The target is a LytTR family two-component transcriptional regulator from Fluviicola, possibly just one domain of it: MKILIVDDEKIARENCQMVLSLSGINELVVREADSVASALKEIADFDPDLLLLDIQLHDKSGFEILQTIAPRYIPTIFITAYNDFALKAFQVSALDYLLKPFDPSELIAALLKAHKRIQNDKILEQLDVFRQQFSPEEPKRIVLNTADVLHIAAIDDITYCLADGAYTHFFFVDRKEILVSKTLAHFEGIINSTHFIRTHQSYLVNMRHVTQFDKRNGGFLILPNGIEIPVSTRKKEEVLAHFKGSH

The starting design is a 65-residue minibinder: MKSFEEIFDEMLEKAKELGSKQLERLVLGTIKFFVDNGLGYNYLLHYKKVFEYYYEKFKKEKERQ

Predicted starting complex, target first:
């Protein structure tokens, strides 16, 4: 697992290095950066799996790193002296938020949780590539990784997806919704189905489950149980073309 | 050469004297970590440097008020 420590204070980076050595996680490769600029360079060169990121980096914000690399997502643990950024850390899907100074057990607990999640995400990516190569005639399935459970779901059973910052809600015909800590844009690329249309910045819809297109009030797709999905002005022609093509 | 207990007691007393609950939690959590993992004196010396850095930083912040 490749870790980039981003902090402008040498003692903070040394403390992280010492705690990482005590984590019990095998095969850690660790690099450091002391600024936004050096962090962006290391992200390009090192391709880290995890950021240990301070919010205050000289006269700039550590959030600037995440904004600059978007839409790329790198799992991040914030390590900072400031307690009033926890909501913003949640909005960018940080794995954890630690206040400096922290005791070693706090960082180790966050690292173990992050390590488990990163390893599961790599397994899911490998399984997805493997399934696409060896089962073209079977119904496509997607693996949805949550904090506690791996869910295997048929793509055709998804009715729609809803963006929630860096999270995506998956809604289904006959099972409970599943919340995943990946962006809607990420899943739009993975699903790769002609039946799924990004009708709105927040919605990806499986057109197989659409029962009506209500043209009133700007246009809405109607799903089972009366669920209404907005269609942006820009997407109306694509949605209409999909219905015309079905003839 | 000071014992582990003497070094931790000194750090805890300094945190209490400053009135920093954050530094008190840091010291107590680190004592537990050392006991649970059987850590040696070199790790204690490193941790002492970390504590002293934040102690001085918090002390300066209080003196500006």
């Amino acid at each position: 697992m490749k870790i980039l420590i981003v902090d402008d204070e040498k003692i903070a980076r040394e403390n992280c290095q010492m705690v990482l050595s005590l984590s019990g996680i095998n095969e850690l490769v660790v690099r450091e950066a002391d600024s936004v600029a050096s962090a962006l360079k290391e992200i390009a060169d090192f391709d880290p799996d995890l950021l240990l990121l301070d919010i205050q980096l000289h006269d700039k914000s550590g959030f600037e790193i995440l904004q600059t690399i978007a839409p790329r997502y790198i799992p991040t643990i914030f390590i900072t002296a400031y307690n009033d950024f926890a909501l913003k850390a949640f909005q960018v899907s940080a794995l954890d938020y630690l206040l400096k100074p922290f005791d070693p057990s706090e960082l180790i607990a966050a690292l173990l949780k992050a390590h488990k999640r990163i390893q599961n995400d790599k397994i899911l990516e490998q399984l997805d590539v493997f399934r696409q190569q060896f089962s073209p005639e079977e119904p496509k399935r997607i693996v949805l990784n949550t904090a506690d459970v791996l869910h295997i779901a048929a793509i055709d059973d998804i009715t729609y997806c809803l963006a929630d910052g860096a999270y995506t809600h998956f809604f289904f015909v006959d099972r409970k919704e599943i919340l995943v800590s990946k962006t809607l844009a990420h899943f739009e690329g993975i699903i790769n189905s002609t039946h799924f249309i990004r009708t709105h910045q927040s919605y990806l819809v499986n057109m197989r489950h659409v029962t009506q297109f209500d043209k009133r009030n700007g246009g809405f797709l109607i799903l089972p149980n009366g669920i209404e999905i907005p269609v942006s002005t820009r997407k109306k022609e694509e949605v209409l073309a999909h219905f015309k093509g079905s003839h | 050469m000071k014992s582990f207990e003497e070094i931790f007691d000194e750090m805890l007393e300094k945190a209490k004297e400053l009135g920093s609950k954050q530094l008190e939690r840091l010291v107590l959590g680190t004592i537990k970590f050392f006991v649970d993992n059987g850590l040696g004196y070199n790790y204690l010396l490193h941790y002492k440097k970390v504590f002293e850095y934040y102690y001085e930083k918090f002390k300066k912040e209080k003196e500006r008020q």

The site has two main parts. One runs from the target's loop residue Glu9 along a helix bearing Ile11, Asn15, Met18 and Leu22. The other is the target's loop from Lys100 to Asp103 and the helix that begins at Pro104. The binder lays its second and third helices across them.

All structures and outcomes here come from computation, not measurement, and may be mistaken. Each mutant is made from the running best, initially the starting design, and compared with it.

Q: Binder Tyr43 rests against target Met18 and Leu22, and binder Tyr54 against target Lys100 and Pro101. What does Y43F+Y54D do?

A: The modelled interaction gets much weaker, and no reliable pose emerges. One swap removes a hydroxyl, while the other trades a ring for a short, charged side chain. Either could be responsible, and neither is kept.

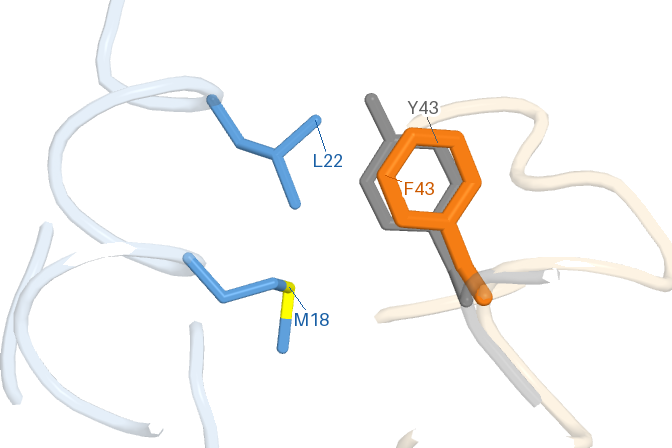
Y43F laid onto the earlier pose, with the old side chain gray, the new one orange, and target Met18 and Leu22 blue. Here and below, any dashes link polar atoms that lie close in one sampled model; only those that persist from model to model count as bonds in the text.

Q: Binder Phe33 touches target Leu22, Pro104, Ser105 and Ile108. How does F33Y+Y54F fare, which also alters the ring beside target Lys100 and Pro101?

A: The pair is computed to be strongly unfavorable and is dropped, with the binder's placement uncertain. One ring gains a hydroxyl in largely nonpolar surroundings and the other loses one, but this mutant cannot separate their effects.

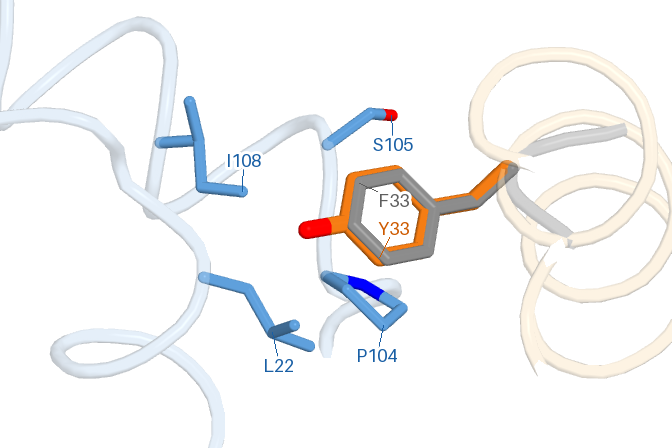
F33Y on the earlier pose, with target Leu22, Pro104, Ser105 and Ile108.

Q: Arg25, on the binder's second helix, only grazes target Asp103. What follows from R25Y?

A: The modelled interaction gets weaker, so arginine stays. There is no dependable pose to inspect, but a positive charge near this acidic part of the target may help even without close contact.

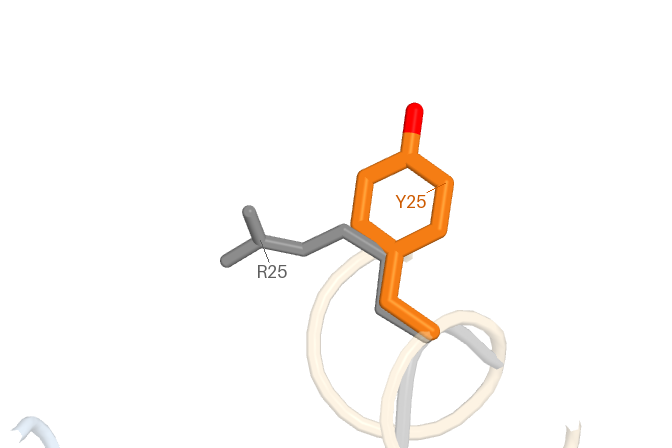
R25Y, with no target residue near enough to be drawn.

Q: On the same helix, binder Thr30 sits against target Pro104. What happens with T30L?

A: A much weaker modelled interaction results, without a clear binding pose, and threonine remains. Leucine is more hydrophobic but also longer, and there may be no room for it against the rigid proline.

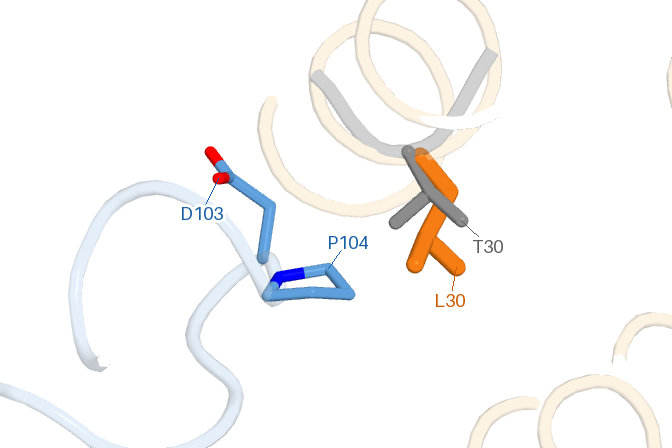
T30L on the earlier pose, beside target Asp103 and Pro104.

Q: Binder Tyr43 covers target Met18 and Leu22, while Phe58, farther along the binder's third helix, meets target Pro101. What about Y43R+F58W?

A: This mutant is computed to be far less favorable, cannot be placed with confidence, and is set aside. A charge on a nonpolar patch could be costly, as could a larger ring at the proline.

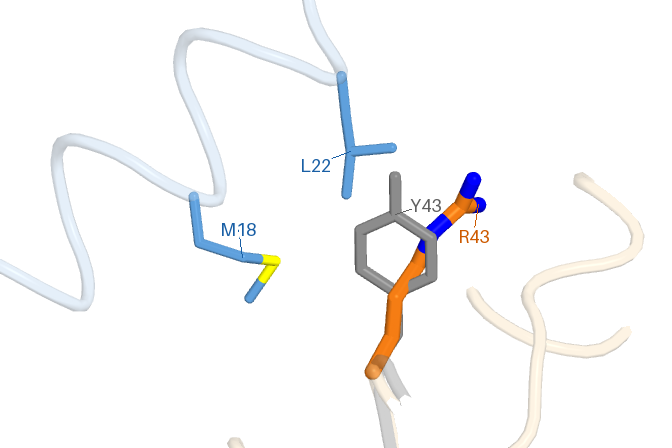
Y43R on the earlier pose, with target Met18 and Leu22.

Q: Binder Tyr53 lies against target Glu9 and Ile11 and hydrogen bonds to the glutamate. What comes of Y43M+Y53R, which also replaces the ring over target Met18 and Leu22?

A: The modelled interaction weakens, and both tyrosines stay. Arginine could in principle pair with the glutamate, but no trustworthy pose shows it doing so. Flexible chains may be poor substitutes for one or both flat rings.

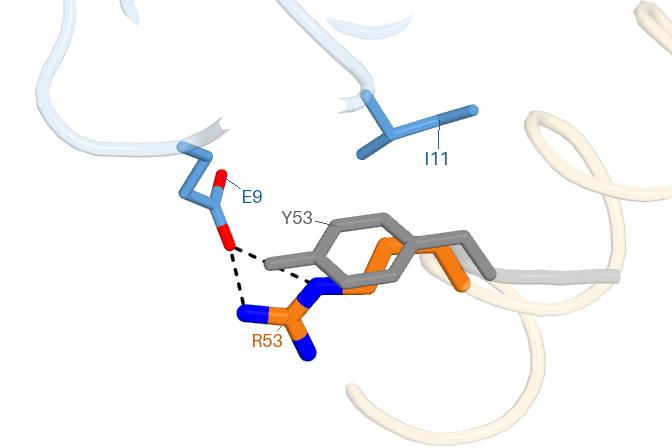
Y53R with target Glu9 and Ile11.

Q: Gly29, in the binder's second helix, scarcely reaches target Asp103. How does G29K compare?

A: The modelled interaction is about unchanged, and the swap is not carried forward. The lysine leans on target Asp103, while binder Gln22 loses its hydrogen bond to the backbone of target Lys100. The gain and the loss may cancel.

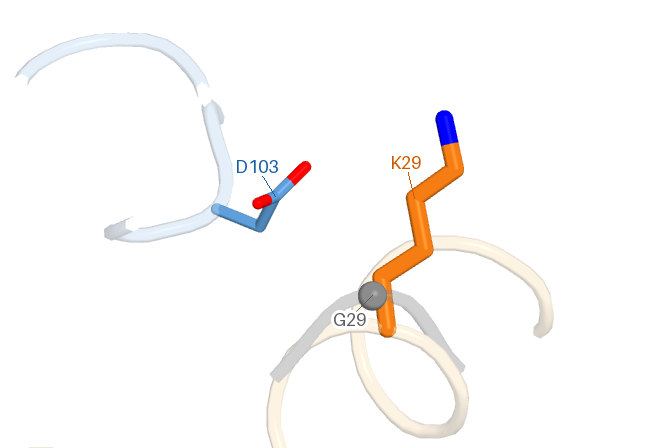
G29K beside target Asp103.

Q: Binder Tyr54 and Phe58 both touch target Pro101, and the tyrosine also meets target Lys100. What is the effect of Y54A+F58V?

A: It is computed to be strongly unfavorable, leaving no settled pose, and both rings are retained. Shrinking them probably uncovers the proline, though each swap's share of the loss is unknown.

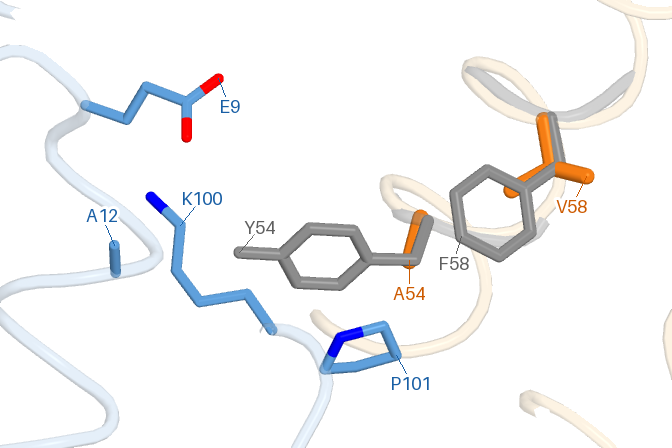
Y54A+F58V on the earlier pose, with target Glu9, Ala12, Lys100 and Pro101.

Q: Binder Phe33 spans the site from target Leu22 to Pro104, Ser105 and Ile108. What does F33T do?

A: The modelled interaction gets weaker, and phenylalanine stays. The new contacts are uncertain, but threonine is probably too short to bridge the two target helices as the ring does.

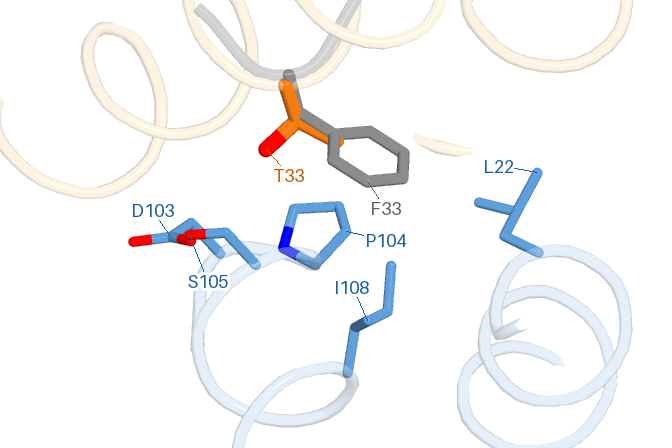
F33T among target Leu22, Pro104, Ser105 and Ile108.

Q: Leu39, in the loop between the binder's second and third helices, touches target Leu22. How does L39W turn out?

A: The swap makes the modelled interaction much weaker and is discarded. No convincing pose remains, perhaps because the broad, rigid indole cannot fit where leucine does.

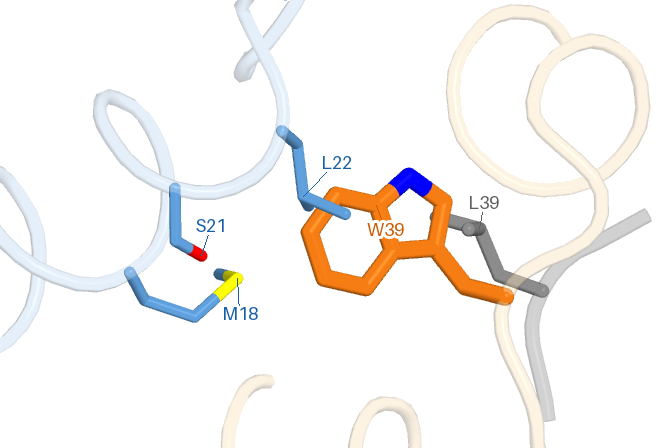
L39W on the earlier pose, near target Met18, Ser21 and Leu22.

Q: On the third helix, binder Val50 nestles against target Ile11 and Asn15, and binder Lys57 forms a salt bridge with target Glu9. What happens with V50H+K57H?

A: The combination is computed to be unfavorable and is not kept. Its pose is unresolved, but either swap could hurt. Histidine is bulkier and more polar than valine, and, being mostly uncharged at neutral pH, it is a poor replacement for lysine in a salt bridge.

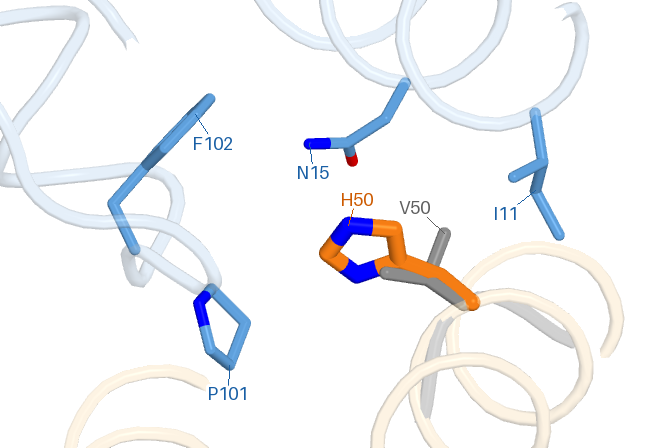
V50H with target Ile11, Asn15, Pro101 and Phe102.

Q: Binder Gln22 hydrogen bonds to the backbone of target Lys100 and touches target Pro101. What about Q22F+V50S, which also changes the valine facing target Ile11 and Asn15?

A: The modelled interaction comes out weaker, with no firm placement, so the running best stands. Phenylalanine cannot make glutamine's hydrogen bond, and serine offers less nonpolar surface than valine. Either loss might explain the result.

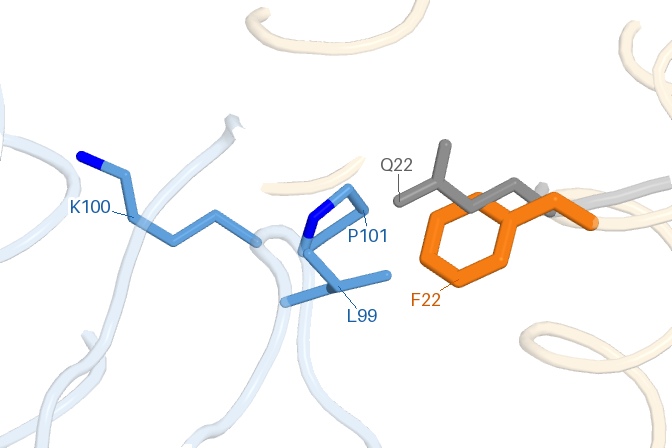
Q22F beside target Leu99, Lys100 and Pro101.

Q: Binder Thr30 meets target Pro104 with a short, branched side chain. How does the unbranched one of T30M fare?

A: Methionine is computed to be much less favorable, gives no reliable pose, and is dropped. Since leucine behaves likewise, the position seems to have a size limit that flexibility cannot overcome, although threonine's hydroxyl might also matter.

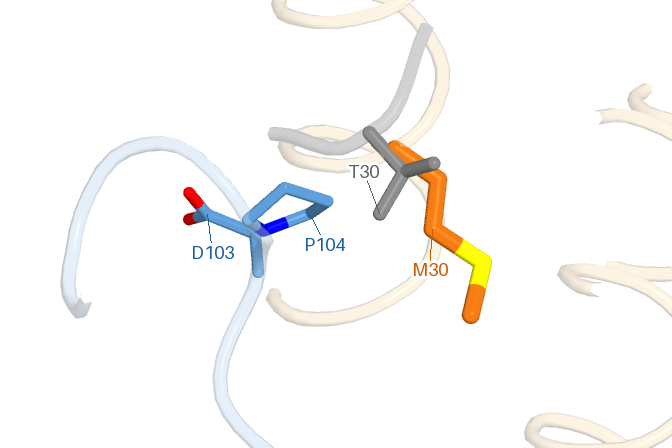
T30M on the earlier pose, with target Asp103 and Pro104.

Q: Binder Leu39 makes a nonpolar contact with target Leu22. What does L39R do to the design?

A: The modelled interaction holds about level, and the running best keeps leucine. Arginine still touches target Leu22, presumably through its hydrocarbon stem, with the charge turned toward water. This suggests that tryptophan's difficulty lies in its shape.

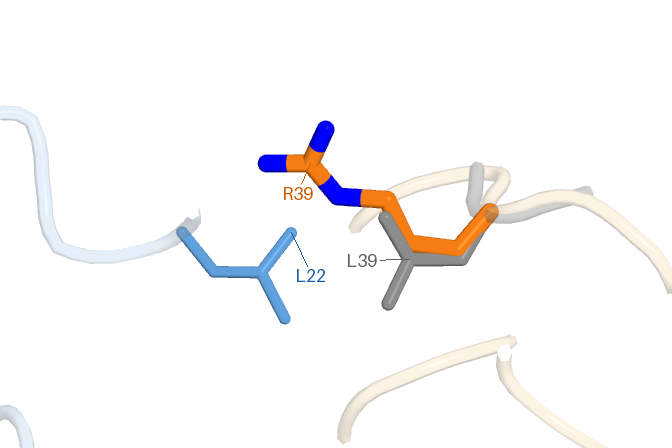
L39R next to target Leu22.

Q: Binder Tyr54 lies along target Lys100 and Pro101. What happens with Y54F alone?

A: The modelled interaction gets much weaker, the pose becomes uncertain, and tyrosine stays. Only a hydroxyl is removed, and the contacts, which show no hydrogen bond from it to the target, do not explain its importance. This swap could account for the F33Y+Y54F result by itself, so the effect of F33Y remains unknown.

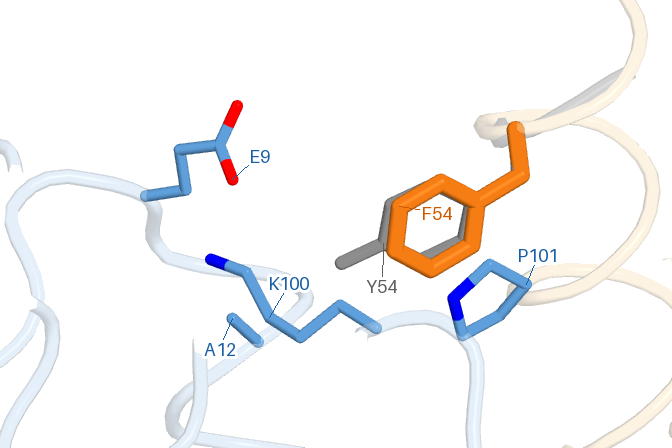
Y54F on the earlier pose, with target Glu9, Ala12, Lys100 and Pro101.

Q: On the second helix, binder Leu26 lies over target Pro101, Phe102 and Asp103, while binder Val35 has no consistent contact with the target. What comes of L26Y+V35Y?

A: The modelled interaction gets much stronger, and this mutant becomes the running best. Binder Tyr26 touches the same residues as the leucine, and binder Tyr35 makes no lasting contact. Nearby, binder Gln22 trades its hydrogen bond to the backbone of target Lys100 for bonds to the backbone of Leu99 and Pro101, and binder Leu23 now meets that proline. The broader ring at position 26 may seat the helix better on the target loop, but neither swap is tested alone, so the credit belongs to the pair.

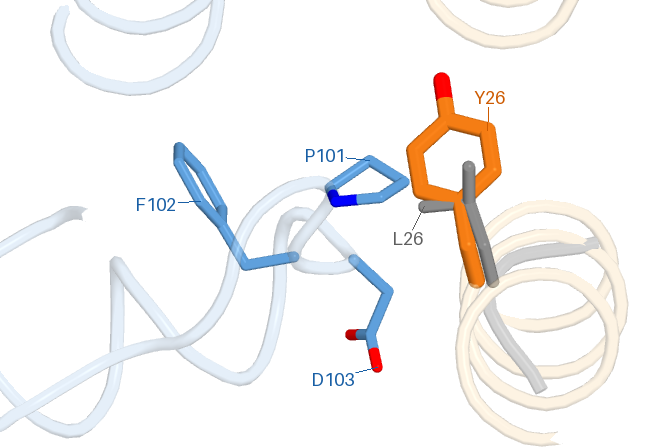
L26Y with target Pro101, Phe102 and Asp103.

Q: In this running best, Tyr47 on the binder's third helix touches target Pro104. How does Y47F compare?

A: The swap is computed to be favorable and is carried forward. Phenylalanine keeps the same contact, so the contacts alone do not explain the gain. One possibility is that the hydroxyl sits in nonpolar surroundings without a good partner, making it costly to bury.

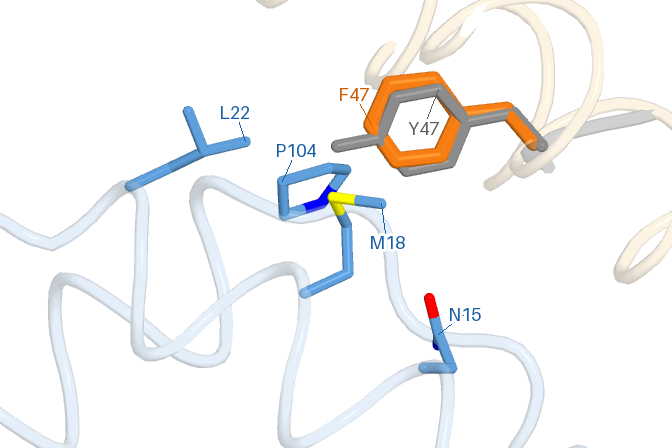
Y47F amid target Asn15, Met18, Leu22 and Pro104.

The best design overall carries L26Y+V35Y+Y47F, with a confidently predicted interface and a much stronger modelled interaction than the start: MKSFEEIFDEMLEKAKELGSKQLERYVLGTIKFFYDNGLGYNYLLHFKKVFEYYYEKFKKEKERQ

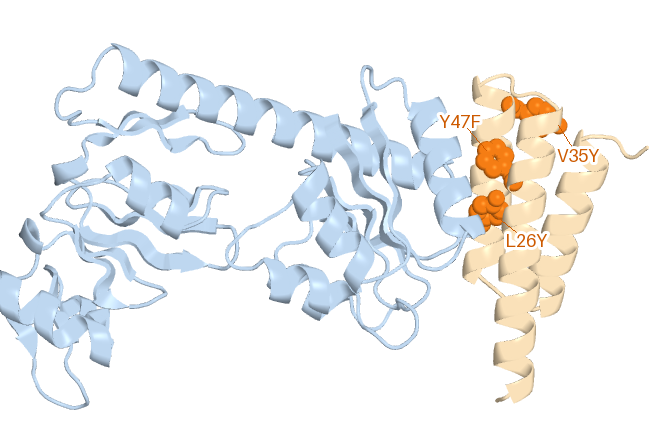
The whole final complex, with the target pale blue, the binder pale orange, and side chains that differ from the start as orange spheres.

The predictions favor a binder that covers the target's Pro101 and Pro104 with closely fitted side chains. Around Pro101, that means binder Leu23, Tyr26 (tested only alongside Tyr35), Tyr54 and Phe58, with Gln22 hydrogen bonding to the target backbone. Around Pro104, it means a small residue, binder Thr30, together with the nonpolar rings of Phe33 and Phe47. Hydroxyls need judging one position at a time, since tyrosine is preferred at 54 and phenylalanine at 47.

Along the target helix from Ile11 to Leu22, the favored design packs with binder Leu39, Tyr43 and Val50, while binder His46 hydrogen bonds to target Asn15. The target's acidic residues find polar partners: Glu9 has binder Tyr53 and Lys57, Glu14 has binder Lys49, and Glu106 has binder Arg25. Several of these binder positions are changed only in pairs or not at all, so their individual importance is less certain.

The predictions argue against longer side chains at binder position 30, a small polar one at 33, tryptophan at 39 (where arginine is tolerated), tyrosine in place of Arg25, and removing even the hydroxyl from Tyr54.